# Substitutions in a minibinder against a DUF2442 domain-containing protein

The target is a DUF2442 domain-containing protein from Chloroflexota.

Target sequence: MYMHHIIAINLLGGYSLEVEFSDGLRKVIDLTPYIGEGISAALLDEAYFRQVAIESGGGLAWPNGYDFCPNFLYSDVGSLALAV

Starting binder sequence: MSPEEELEEAIEKLEEMVENGEPPVEIHKFMRNAIYKYADLFEELGSEKVEEKFNEYHKVWAAGVLFDDLEKVKELLKIFKELMEAAIEKLRQ

Co-folded model of the target and the binder:
């Protein structure tokens, strides 16, 4: 199975960000539905949210260890893909 | 070290982490990193069972390992072991 990789992120304000995958796909994703409980409650602080990074496997992660699978973001998060 | 021995060693380390009561987030990070490390091996094996467990793992992972969600971490642990064991079984053929 192919493992997708995020290679760039652009914070858009709120809990939304644009991601670019290694195959050239660009998506705007709103992470609001996936944060707010437990370890992800820290992400509600926008200053903390902005600390997101691309982790070594190509997904998104925050310093407290909360992460998103890159395949999930690629395939299952309902957001507009940015065609360019 | 042979690929089989590496996978066996990873399982042993994971089991040690669980027995020692390491935080769920650290157990998740170990499994995630091991899967990234061996992803090319899993693909090269050409095993339908390995591919099935790889896909199942990623569907369960989906969004973040929750802080104290032991139920999700236990589910991931089960699938991880099945994935690794399927890969070892294929390597022994």

All structures and outcomes here are computed predictions, untested by experiment.

(1) The binder loop substitutions A62M and V65A have no expected effect on affinity, so the starting design remains the baseline, the best design so far. Met62 keeps alanine's contact with target Phe72 but loses its backbone hydrogen bond to target Cys69. Ala65 rests against target Tyr66, which valine only grazes.

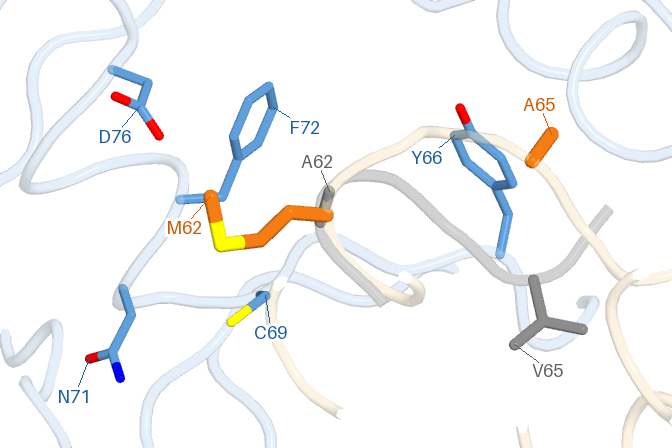
A62M and V65A near target Tyr66, Cys69 and Phe72, with old side chains gray, new ones orange and target residues blue. In every panel, a dashed line is a polar contact in that particular model; only those that persist from model to model count as bonds in the text.

(2) Compared with the baseline, the binder carrying R32P in helix 2 and H58I in helix 3 shows essentially no change in predicted affinity. Proline gives up arginine's salt bridge to target Asp67, while Ile58 keeps histidine's contacts with target Met3 and Cys69 and adds Asn71. A loss and a gain may cancel, but neither is isolated. The baseline stays.

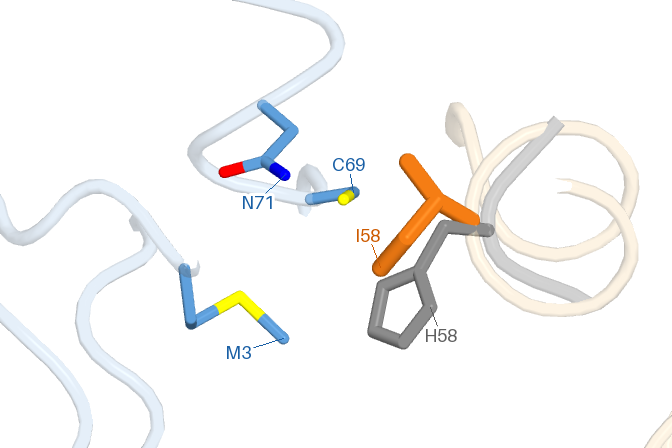
H58I with target Met3, Cys69 and Asn71.

(3) Relative to the baseline, H28R and N55F are predicted to make a far poorer binder. Binder His28, in helix 2, hydrogen-bonds to target Asp67, whereas binder Asn55, in helix 3, has no lasting contact. The variant cannot be placed reliably on the target, so its new contacts are unknown.

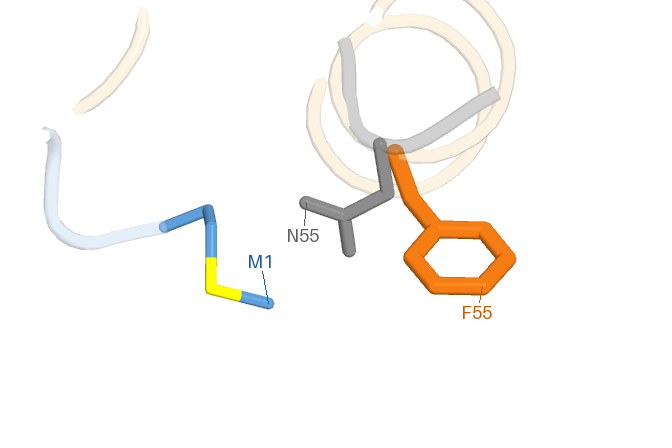
N55F near target Met1, with the variant laid onto the earlier design's pose.

(4) With W61H in helix 3 and F67S in the loop, the modelled association seems to hold, and the baseline stays. His61 retains tryptophan's hydrogen bond to target Asp67 and contact with Cys69, but not its packing against Phe68 and Pro70. Ser67 lets go of target Ile39. New contacts from binder Phe42 and Glu43 to the target's N-terminus may compensate.

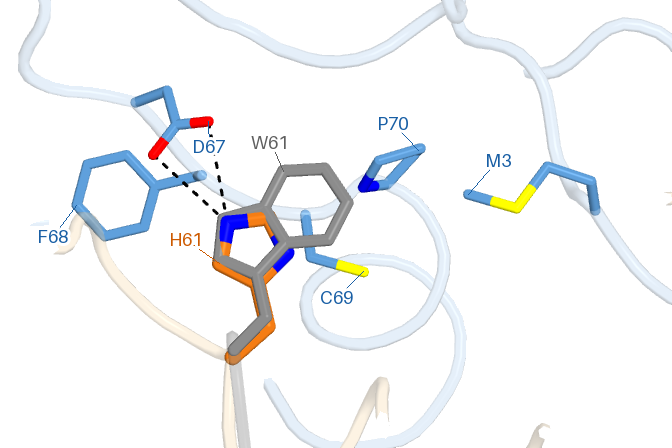
W61H with target Asp67, Phe68, Cys69 and Pro70.

(5) The binder with H28K is predicted to underperform the baseline by a wide margin. Its position on the target is uncertain. Since lysine could in principle pair with target Asp67, histidine's shape and hydrogen-bond geometry probably matter more here than positive charge.

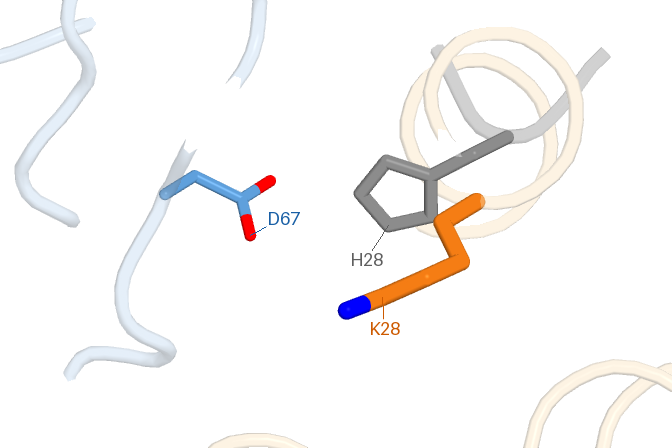
H28K with target Asp67.

(6) The expected effect of H28M and E51L on affinity is strongly detrimental. Again, no dependable binding geometry emerges. Methionine cannot reproduce histidine's hydrogen bond to target Asp67, and binder Glu51, in helix 3, only brushes target Met1. Design 5 makes position 28 the likelier cause, though E51L may contribute.

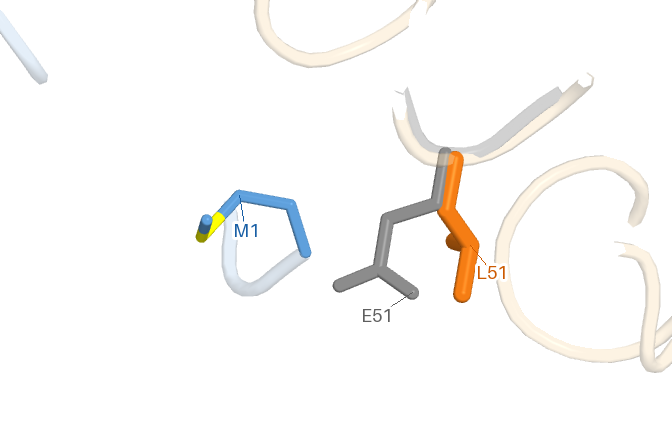
E51L near target Met1, with the variant laid onto the earlier design's pose.

(7) Compared with the baseline, the binder carrying A62S shows about the same predicted affinity and is not carried forward. Like methionine in design 1, serine stays against target Phe72 and loses the backbone hydrogen bond to target Cys69, suggesting a tolerant loop position.

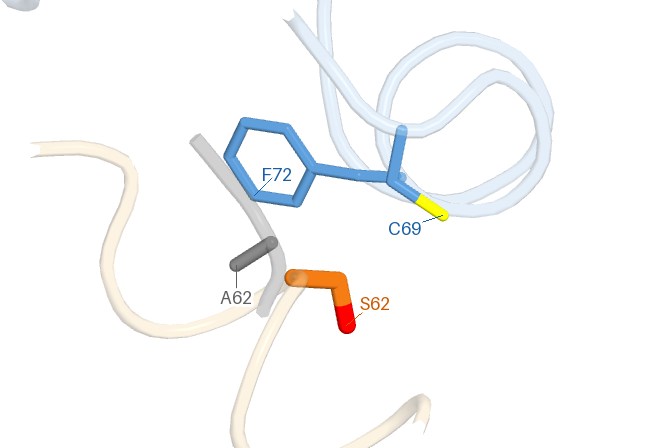
A62S with target Cys69 and Phe72.

(8) Relative to the baseline, the loop substitutions L66I and F67Y make an equivalent binder in the prediction, and neither is kept. Ile66, like leucine, only skims the target. Tyr67 lies against target Tyr66, whereas phenylalanine meets target Ile39, so one greasy contact may simply replace another.

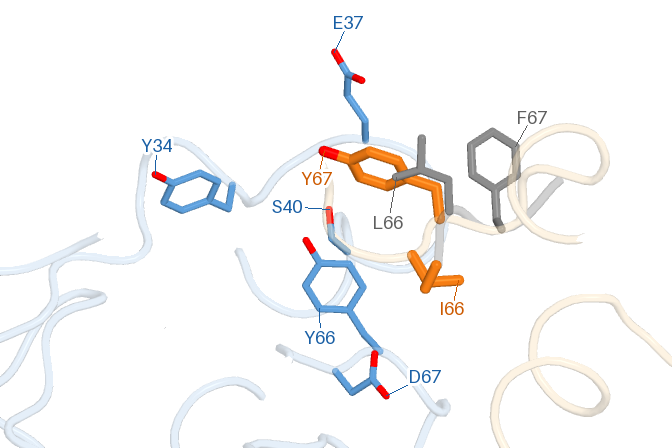
L66I and F67Y near target Glu37, Tyr66 and Asp67, with the old binder laid onto the new pose.

(9) With H58V, the modelled association seems to improve greatly, and this design becomes the baseline. Histidine at this helix 3 position touches target Met3 and Cys69; valine keeps only Cys69. Binder Ile35 now reaches target Met3, and binder Leu66 meets target Glu37. A compact nonpolar side chain probably suits this sulfur-containing patch better than a polar ring. Isoleucine may offer a similar benefit in design 2, masked by R32P.

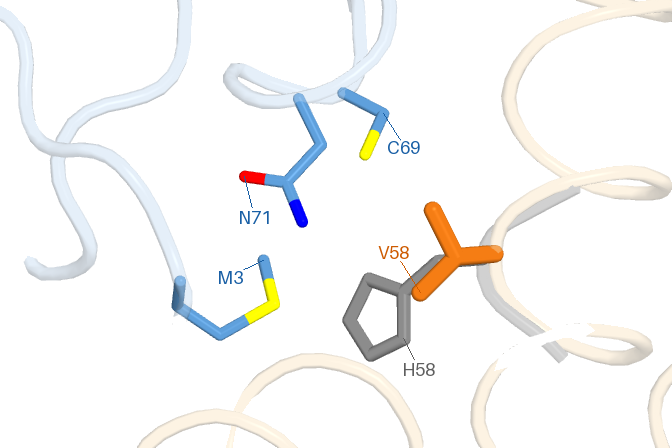
H58V with target Met3, Cys69 and Asn71.

(10) The binder with Y36L is predicted to underperform the new baseline. In helix 2, binder Tyr36 spans target Met3, Glu55, Gly57 and Pro70 and hydrogen-bonds to Glu55. Leucine retains only Met3 and Gly57, suggesting that the ring's reach and its hydroxyl are useful.

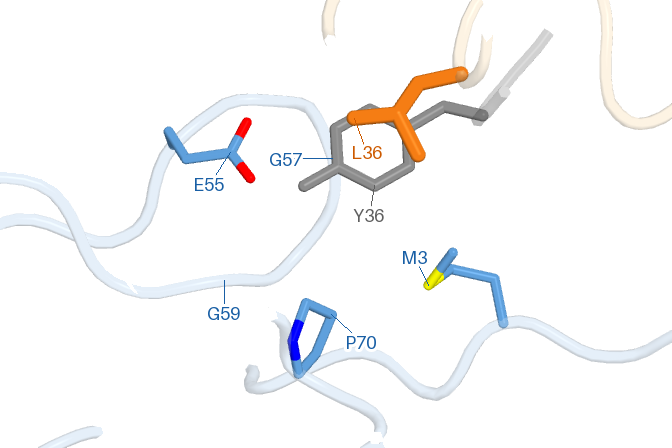
Y36L with target Met3, Glu55, Gly57 and Pro70.

(11) The computed effect of V50Y on affinity is detrimental. Both side chains at this helix 3 position make only glancing contact with target Met1. Binder Ile35 loses target Met3, but the local contacts do not explain the decline.

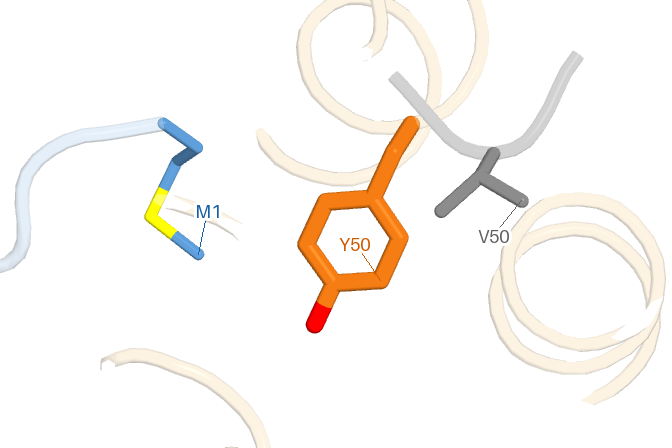
V50Y with target Met1.

(12) Compared with the baseline, the binder carrying R32N shows a loss of predicted affinity. Arginine lies along target Glu55 and forms a salt bridge with Asp67; the shorter, neutral asparagine offers just a hydrogen bond to Asp67. This acidic patch appears to prefer a long cation, assuming that H58I offsets its removal in design 2.

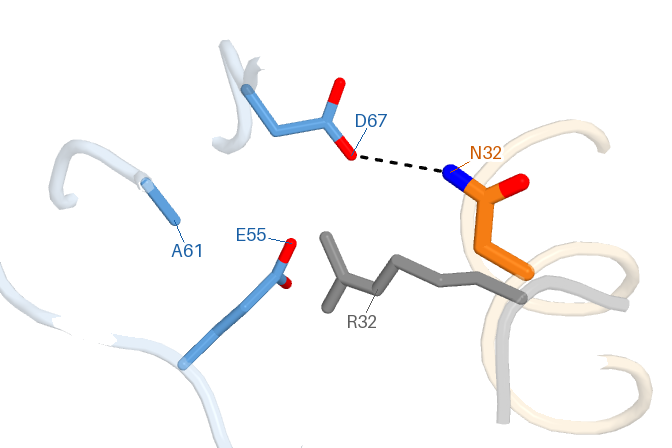
R32N with target Glu55 and Asp67.

(13) Relative to the baseline, I35S in helix 2 and D68I in the loop are expected to make a much poorer binder. Ser35 loses isoleucine's hydrophobic contact with target Met3, and Ile68 scarcely reaches target Ile39, against which aspartate rests. Either loss could be responsible.

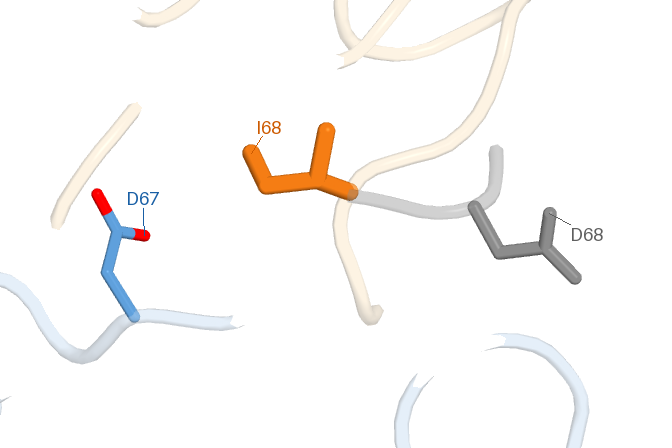
D68I near target Asp67, with the old binder laid onto the new pose.

(14) With L66D and F67L, the predicted association seems to improve, and both loop substitutions enter the baseline. Binder Asp66 trades leucine's contacts with target Glu37 and Tyr66 for contact with Gly38 and a hydrogen bond to the Ile39 backbone. Binder Leu67 meets target Ile39 and Gly65, whereas the baseline's phenylalanine lies against target Asp67. A carboxylate suits a backbone amide, and leucine suits isoleucine, so either substitution may help.

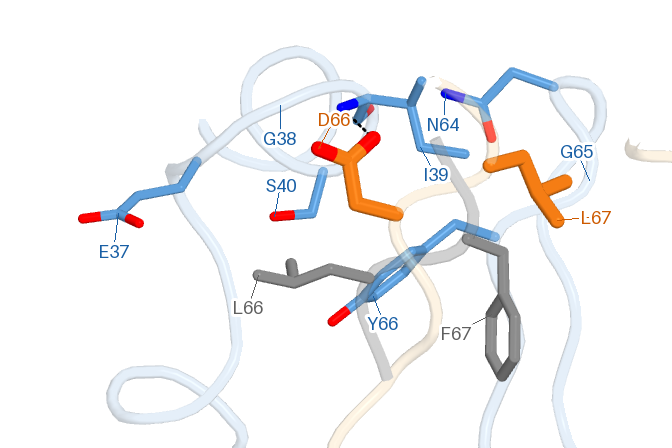
L66D and F67L with target Glu37, Gly38, Ile39 and Gly65.

(15) The binder with G64Y falls far short of the baseline in predicted affinity. Binder Gly64 lightly touches target Tyr66 and Asp67, while tyrosine makes no stable contact, and binder Arg32 loses its salt bridge to target Glu55. The loop may need glycine's small size or flexibility to approach the target strand.

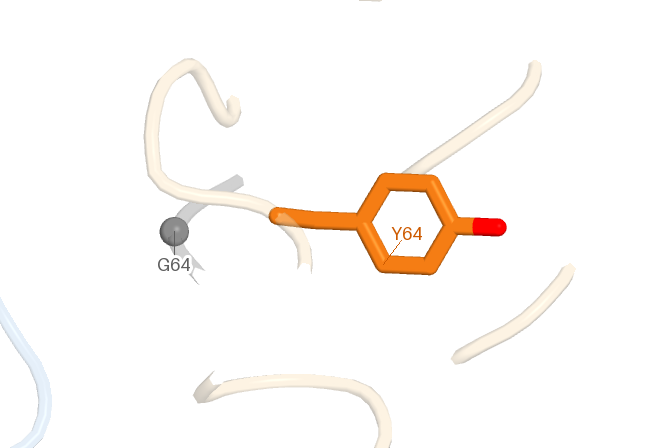
G64Y, with the old binder laid onto the new pose and no target residue close enough to be drawn.

(16) The predicted effect of R32H and D66E on affinity is severely detrimental. His32 replaces arginine's salt bridges to target Glu55 and Asp67 with a hydrogen bond to Asp67. Glu66 keeps aspartate's charge but loses the bond to the target Ile39 backbone, perhaps because it is too long. Their contributions cannot be separated.

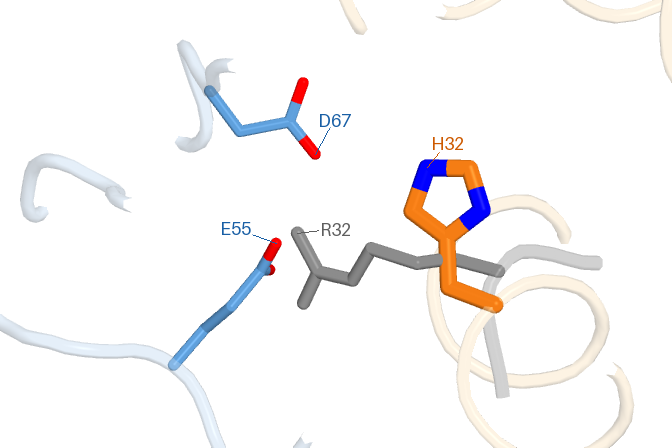
R32H with target Glu55 and Asp67.

(17) Compared with the baseline, the binder carrying R32K and L77I shows a gain in predicted affinity and replaces it. Lys32 preserves the salt bridges to target Glu55 and Asp67, and position 77, in helix 4, has no persistent target contact before or after. Binder Tyr36 gains contact with target Pro70 and a hydrogen bond to the Gly59 backbone, and binder Phe42 meets target Tyr2. Helix 2 may sit better, through either substitution.

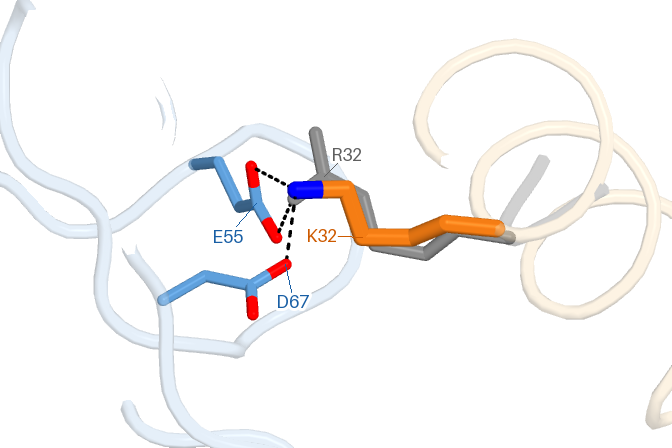
R32K with target Glu55 and Asp67.

(18) Relative to the baseline, E43R in helix 2 and F54D in helix 3 are predicted to make a far weaker binder. Binder Glu43 hydrogen-bonds to the backbone of target Met1 and Tyr2, and binder Phe54 covers target Tyr2 and Met3. Neither replacement holds a contact, so the pair probably loosens both the polar and the nonpolar grip on the target's N-terminus.

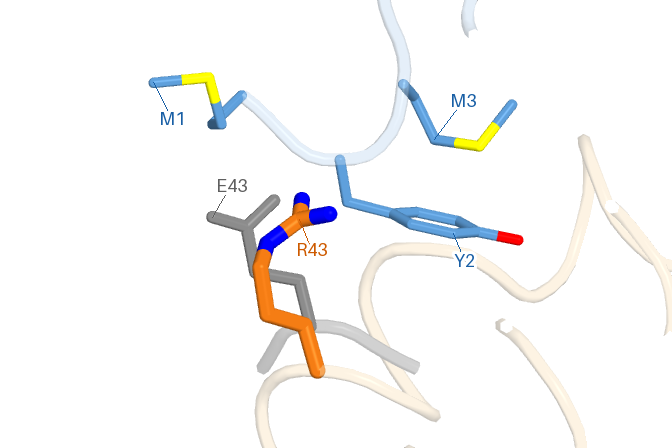
E43R with target Met1, Tyr2 and Met3.

Design 17 is the best overall, carrying R32K, H58V, L66D, F67L and L77I. Its interface is modelled with confidence, and its predicted binding is far better than that of the starting design.

Final binder sequence: MSPEEELEEAIEKLEEMVENGEPPVEIHKFMKNAIYKYADLFEELGSEKVEEKFNEYVKVWAAGVDLDDLEKVKELIKIFKELMEAAIEKLRQ

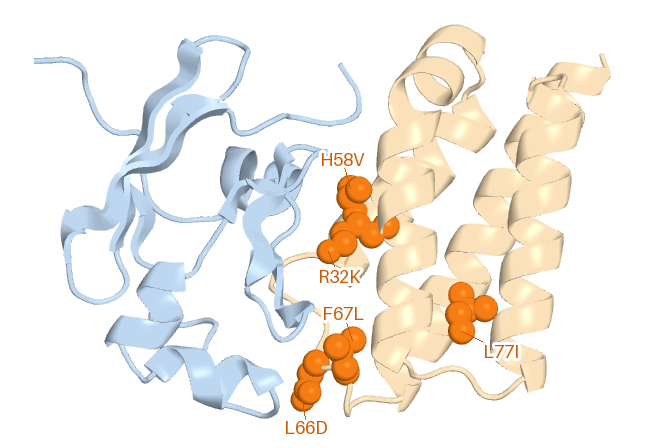
The final complex, with the target pale blue, the binder pale orange and side chains that differ from the start as orange spheres.

The predictions favor a binder that meets target Asp67 with histidine at position 28, and target Glu55 and Asp67 with lysine or arginine at 32. They favor tyrosine at 36, for packing and hydrogen bonding, and a compact nonpolar residue at 58 against target Cys69, where valine gives the clearest isolated gain. In the binder loop, they favor glycine at 64, and aspartate at 66 together with leucine at 67 beside target Ile39. On evidence from paired substitutions only, they also favor keeping binder Ile35, Glu43, Phe54 and Asp68. Binder positions 61 and 62 contact the target but tolerate the replacements tried.

The predictions argue against replacing binder His28, even with a cation, against tyrosine at 50 or 64, and against leucine at 36. They also generally disfavor removing the charge at 32 or stripping contacts from the target's N-terminus.